A protein surface that mixes oily side chains with charged and polar ones sets a binder two tasks: to cover the nonpolar patch, and to replace the water it strips from the polar groups nearby. The site on this target, a thioredoxin domain-containing protein from Thermoactinomycetaceae, was a largely helical surface of that kind.

Target sequence: MKAPDFSLPDLNGNIHQLSDYQGRIVWLEFWTTWCAACQESLAKKEIFYRSLKTNQVAFLTIHVSGREPDPDRVYQFVQEAGFHFPVLRDHGTRTYDAYRLSSVPTDVLITPNGEIHGIYDETAPFTTVIQELGALLSRESF

Starting minibinder, 82 residues: GVDELVDEILELAKKGETKKAKKLLKKNGYTDGNAFVIIKIAIIATDNFSPKTARELLKDLIETGKFDEAFDKIVEEYEKAQ

Modelled complex:
Amino acid sequence: MKAPDFSLPDLNGNIHQLSDYQGRIVWLEFWTTWCAACQESLAKKEIFYRSLKTNQVAFLTIHVSGREPDPDRVYQFVQEAGFHFPVLRDHGTRTYDAYRLSSVPTDVLITPNGEIHGIYDETAPFTTVIQELGALLSRESF
Amino acid sequence: GVDELVDEILELAKKGETKKAKKLLKKNGYTDGNAFVIIKIAIIATDNFSPKTARELLKDLIETGKFDEAFDKIVEEYEKAQ
């Protein structure tokens, strides 16, 4: 199934389109600031993100601004948390809805050809997503 | 044995020789996904912790096969090292 495209600003205003990442594995995490499970998930992913030594994988997070009482609090939240991965701001819930998601946190792995490999909600163990990423990397001819 | 595998994986992780580490783990029966996780844990541990701590973390993972528990320990050790 082809992953829905998006065109979203990061916290610095730089625009990211899914189509800009063709040829790379894309790992998305959808999240909100009030979500305790999201905070736990992102903390683990920050550690993992800093260990990535390859440009074959793009880790991008999508802040679901339409599910926030005060969406602009994301700036202070990210500053205080010290996250180094990109944080993209959804237009309301537009991208969240296009991916037909029902909860946060939700991770999506997207193949280099732009197809959804898998969707993993909070019930999936963290290492399941990492194991699937490893399997995808092994299938890529580089 | 386990001790030798652990030491070799850690040495390869220090050198950045992840393809060799993957081959070694695959030879020892690990899937591509599990090998990837083990190598990432080895890299994180060698980059951030003492050699003793890194060895203990990797040996525990290899002996138990409990990947999520191993990553929880990494988070704990990371917070202590900071």

All structures and binding changes were computed predictions, not laboratory measurements. The binder met the site mainly through helices 3 and 5. Each mutant was built on the running best, and its mutations were kept only if it did better. Residues belong to the binder unless identified as the target's.

## Mutant 1: F36P and I74V

F36, in helix 3, lay against target F48, I130, L133, G134 and L137, while I74, in helix 5, grazed target I47. The variant was predicted to bind far less tightly than the running best. It could not be placed reliably on the target, plausibly because proline both removed the aromatic ring and strained the helix.

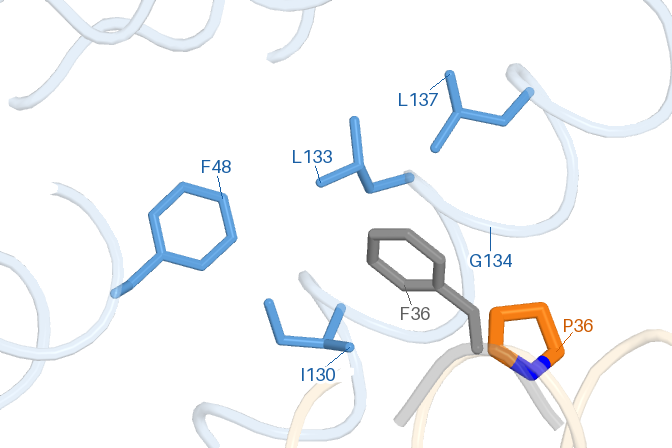
F36P beside target F48, I130, L133, G134 and L137, with the old side chain gray, the new one orange and target residues blue. Throughout, dashed lines are the polar contacts of just the one model drawn; a bond that most other predictions lack is treated as absent in the text.

## Mutant 2: F36L and V75I

F36 changed in the same nonpolar patch, along with V75, which rested on target I47 from helix 5. The pair appeared to leave predicted affinity much lower. No dependable binding position emerged, so keeping both residues hydrophobic was apparently not enough.

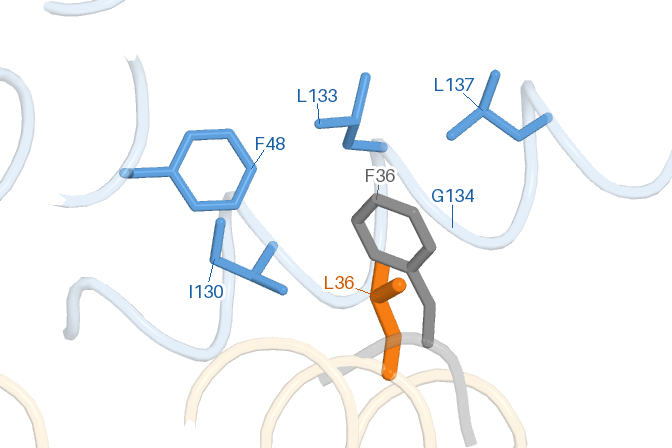
F36L with target F48, I130, L133, G134 and L137.

## Mutant 3: F36W, F67T and D72W

Besides F36, this mutant replaced two helix 5 residues: F67, which touched target T127, and D72, which formed a salt bridge with target K44. The modelled hold was far looser than that of the running best. With no trustworthy arrangement of the complex, the loss could not be traced to one mutation.

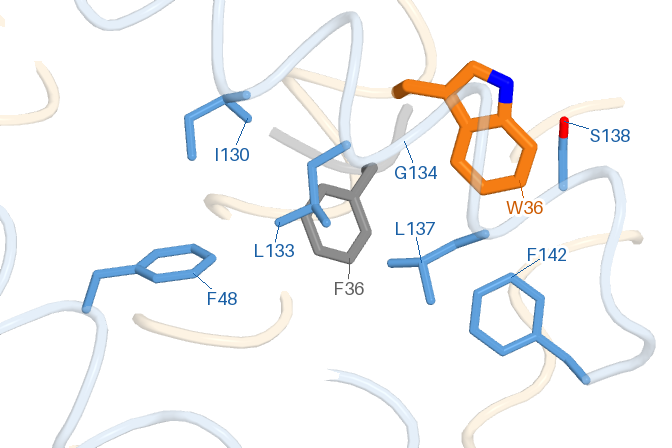
F36W among target residues including F48, I130 and L137.

## Mutant 4: D32Q and V75E

D32, in helix 3, met target S138, and V75 met target I47. The variant was expected to bind less tightly than the running best, still the starting design. Its placement was uncertain, though a charge beside an isoleucine may have been costly.

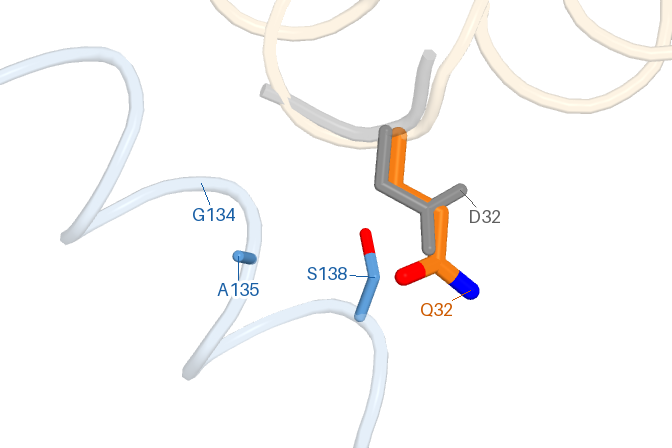
D32Q near target G134, A135 and S138.

## Mutant 5: L12Y and K40Q

L12, in helix 1, had no consistent target contact, whereas K40, in helix 3, leaned on target F48. Predicted affinity came out much higher, and this mutant became the running best.

Q40 still touched target F48, and Y12 stayed out of the interface. Elsewhere, target K53 gained packing from I43 and a salt bridge from D47. Removing a positive charge near both a phenylalanine and a lysine may have helped, although neither mutation was tested alone.

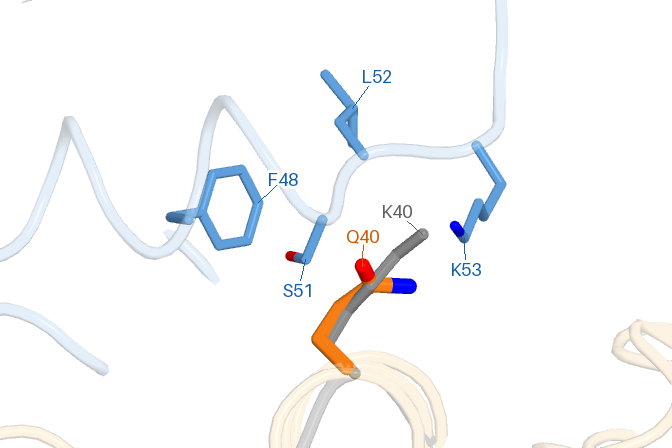
K40Q with target F48, S51, L52 and K53.

## Mutant 6: T18E, V37A and D68E

T18, in helix 2, had no regular partner. V37, in helix 3, touched target I130 and Q131, and D68, in helix 5, hydrogen-bonded to target T127. Together the mutations tightened the computed hold and were carried forward.

E68 kept its bonds to target T127 while adding a salt bridge to target K44, packing against target P125 and a hydrogen bond to the backbone of target F126. E18 and A37 made only glancing contacts, and I43 eased off target K53. Glutamate's extra reach was a likely, though unproven, explanation.

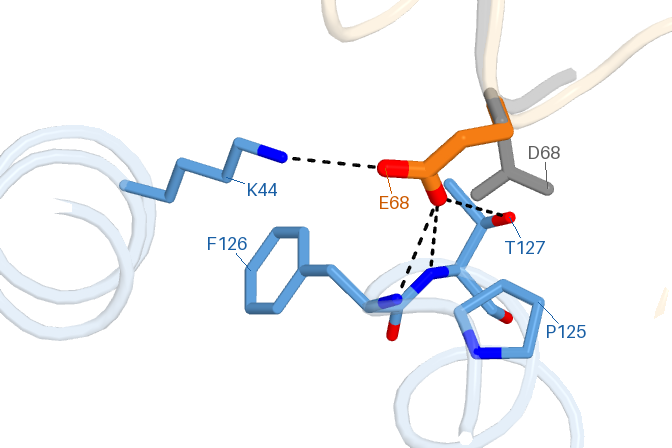
D68E with target K44, P125, F126 and T127.

## Mutant 7: F36I and V75Q

F36 still covered the nonpolar patch, and V75 now rested on target K44. The variant was predicted to bind much more weakly than the running best. No convincing complex formed. Isoleucine, branched close to the backbone, may have been a poor substitute for a flat ring.

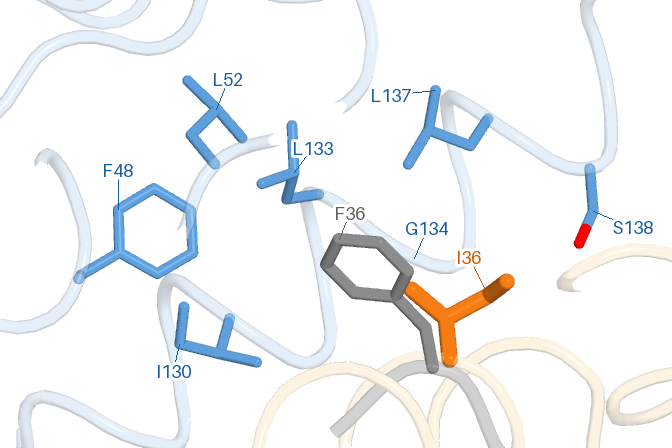
F36I among target residues including F48, L133 and L137.

## Mutant 8: N34D and E79F

N34, in helix 3, hydrogen-bonded to target Q131, while E79, in helix 5, had no lasting contact. The pair seemed to leave modelled affinity higher, and both joined the running best.

D34 kept the hydrogen bond, and F79 settled on target A43. F67 also gained contact with target Q131, and F71 with target I130. The gain could have reflected wider nonpolar coverage, a stronger hydrogen bond acceptor, or both.

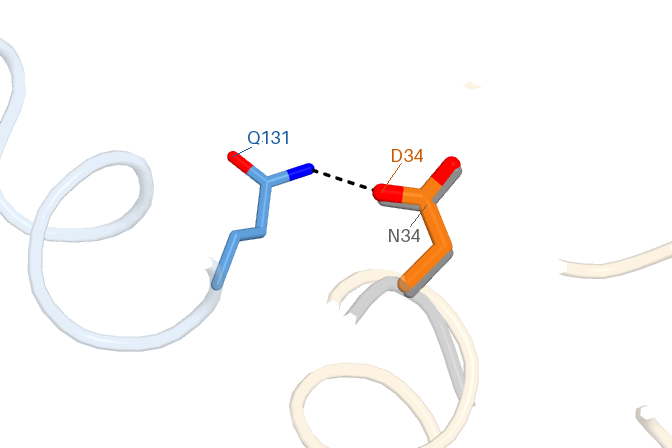
N34D beside target Q131.

## Mutant 9: Q40I, I43R and F67S

Q40 touched target F48, I43 brushed target S51 and K53, and F67 lay across target T127 and Q131. These mutations left the predicted hold far looser.

R43 hydrogen-bonded to the backbone of target S51, and S67 to target Q131. I40 stayed on target F48, but F36 lost that contact, and F71 lost target T127 and I130. New hydrogen bonds apparently did not repay the lost aromatic packing.

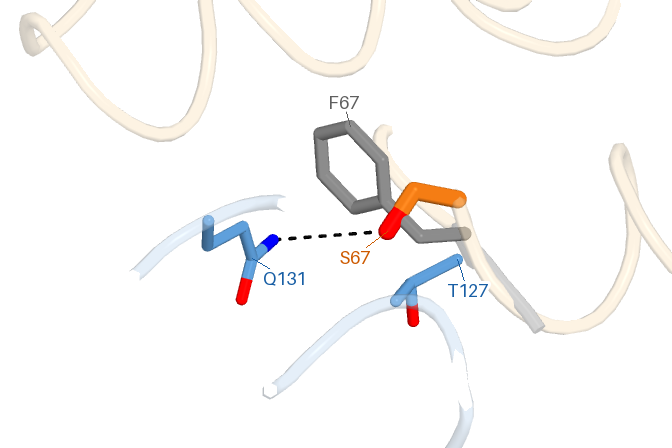
F67S with target T127 and Q131.

## Mutant 10: K22N, F71N and Y78T

K22, in helix 2, hydrogen-bonded to target S138. In helix 5, F71 sat among target K44, F126, T127 and I130, and Y78 touched target I47. The variant was expected to bind far less tightly than the running best.

N22 lost its partner and N71 retained only target F126, although T78 still reached target I47. The shorter side chains probably left the interface underfilled.

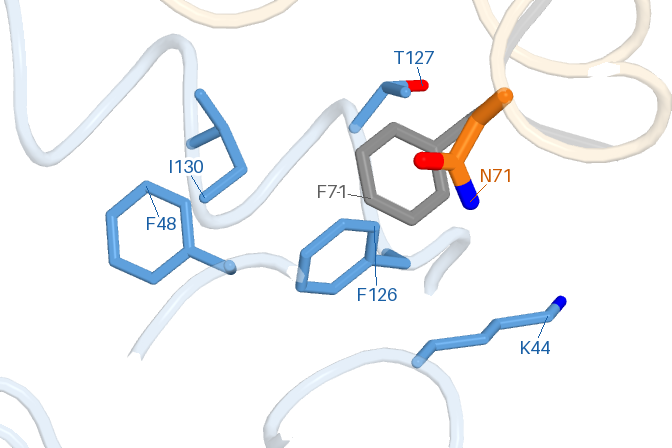
F71N with target K44, F48, F126, T127 and I130.

## Mutant 11: F71K and F79I

F71 spanned the space between target K44 and I130, and F79 covered target A43. Computed affinity fell sharply. The binder found no reliable position, perhaps because lysine brought a positive charge into largely nonpolar surroundings next to target K44.

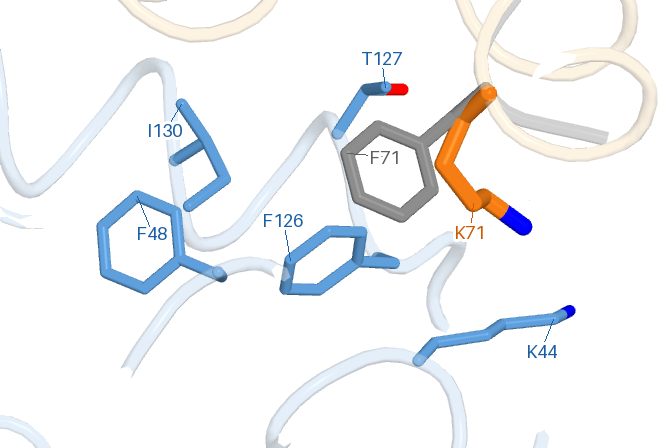
F71K with target K44, F48, F126, T127 and I130.

## Mutant 12: F36I and V75L

The old residues were again F36, on the patch around target L133, and V75, on target K44. The modelled grip was much looser than that of the running best, and the bound geometry was unresolved. F36I had now fared badly with both a polar and a nonpolar residue at position 75, casting suspicion on the loss of the ring.

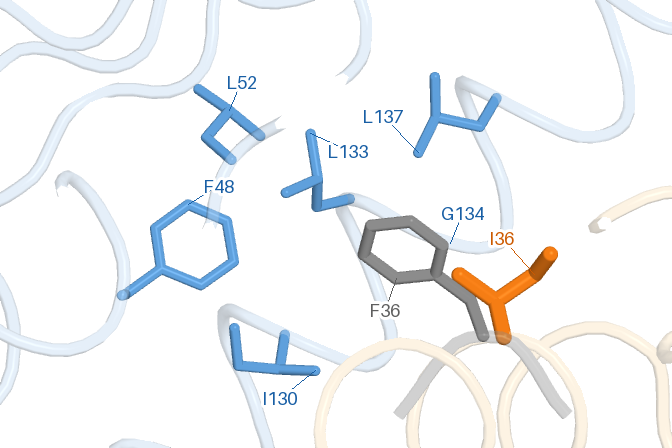
F36I with target F48, L52, I130, L133, G134 and L137.

## Mutant 13: E68L and Y78Q

E68 engaged target K44, P125 and T127, while Y78 lay on target I47. The variant was predicted to bind far more weakly than the running best.

Q78 kept contact with target I47, but L68 only skimmed target F126 and T127, and both F67 and F71 lost some packing. Leucine's inability to form the salt bridge probably contributed.

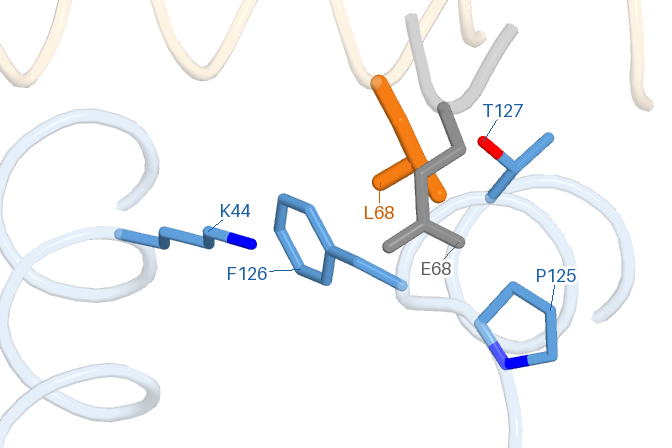
E68L with target K44, P125, F126 and T127.

## Mutant 14: I44F and F79R

I44, in helix 3, touched target I47 and S51, and F79 touched target A43. The pair appeared to leave predicted affinity much lower.

F44 kept the same partners, R79 hardly reached target A43, and F71 lost target K44 and I130. Extra bulk at position 44 or the charge at 79 may have unseated helix 5.

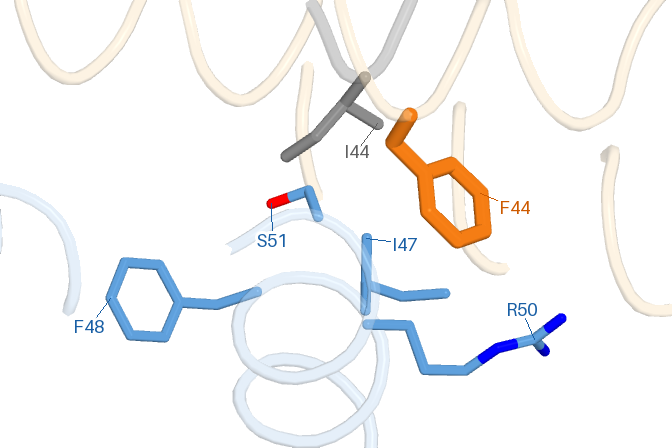
I44F with target I47, F48, R50 and S51.

## Mutant 15: E18N, F36M and D47E

E18 and the helix 3 residue D47 each grazed target K53, while F36 filled its usual patch. The mutations greatly loosened the computed hold.

E47 gained a hydrogen bond to target S51 and a salt bridge to target K53, but M36 reached only target G134 and L137. Lost nonpolar packing likely outweighed the polar gains.

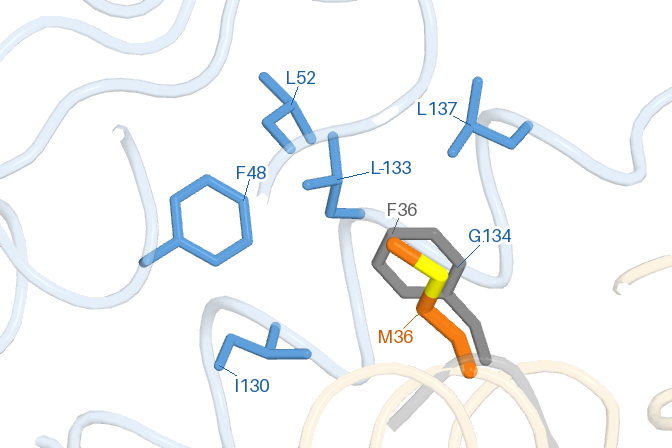
F36M with target F48, L52, I130, L133, G134 and L137.

## Mutant 16: G33E, F67S and E68D

G33, in helix 3, lightly met target Q131, G134 and A135. F67 covered target T127 and Q131, and E68 paired with target K44. The variant was expected to bind much less tightly than the running best.

E33 lay against target Q131 and A135, but S67 kept only target T127, D68 lacked the salt bridge, and F36 lost target F48. Shortening the helix 5 residues, or crowding the gap left by glycine, may have shifted the fit.

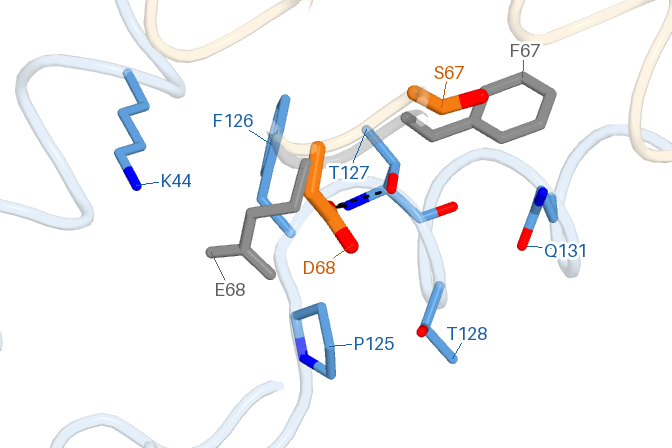
E68D and F67S with target K44, P125, F126, T127, T128 and Q131.

## Mutant 17: F36W and F71W

Both phenylalanines touched target I130, with F36 extending to target L137 and F71 to target K44. Predicted affinity stayed about where it was, so the running best was unchanged.

W36 kept the old contacts and added target L52. W71 gained target I47 and F48 but lost target I130, and D72 lost its salt bridge. Larger rings seemed to fit, with gains and losses roughly cancelling.

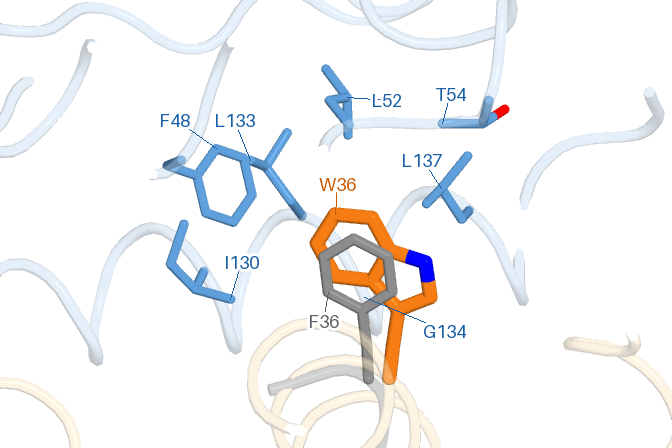
F36W among target residues including F48, L52, I130 and L137.

## Mutant 18: D47E and E56K

D47 only brushed target K53, and E56, in helix 4, had no persistent target contact. The pair left the modelled hold tighter, and both were kept.

E47 again hydrogen-bonded to target S51 and paired with target K53, this time with F36 intact, although I44 lost target S51. The longer acid was the likelier cause, but K56, which stayed outside the interface, could have acted indirectly.

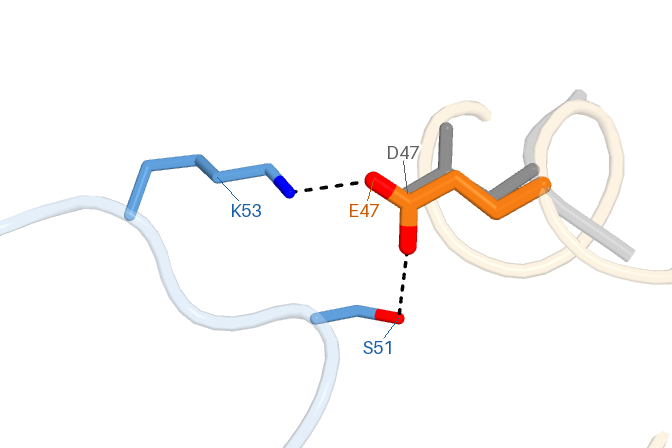
D47E with target S51 and K53.

## The final design

Mutant 18 was the best overall, with a confidently modelled interface and far better predicted binding than the start. It carried L12Y, T18E, N34D, V37A, K40Q, D47E, E56K, D68E and E79F.

Final sequence: GVDELVDEILEYAKKGEEKKAKKLLKKNGYTDGDAFAIIQIAIIATENFSPKTARKLLKDLIETGKFEEAFDKIVEEYFKAQ

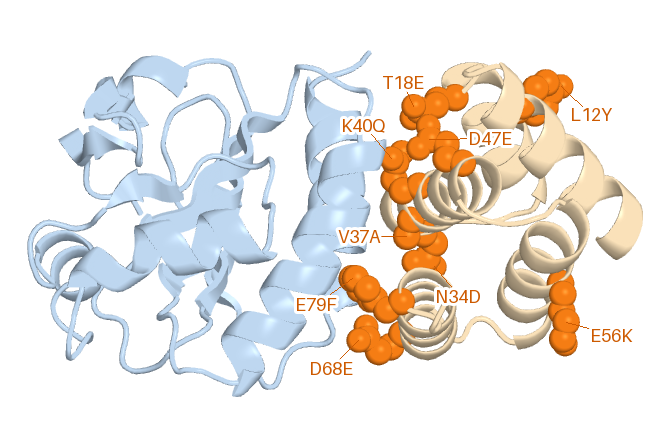
The final complex, with the target pale blue, the binder pale orange and side chains that differ from the start as orange spheres.

## What the predictions favored

Because mutations always came in groups, the preferences at single positions remained inferences. The predictions favored aromatic rings at binder positions 36 and 71, facing the target's nonpolar surface around F48, F126, I130 and L137. Phenylalanine served at both, and a pair of tryptophans was tolerated. Supporting packing came from I44, F67, V75, Y78 and F79, with neutral Q40 beside target F48.

Around that core, the predictions favored acids long enough to reach the target's lysines: E68 for target K44 and the backbone near target T127, and E47 for target K53 and S51. K22, D34 and D72 supplied further polar links. The changes to avoid were nonaromatic residues at 36 or 71, a small polar residue at 67, a shorter or uncharged side chain at 68, and new polar contacts gained at the expense of aromatic packing.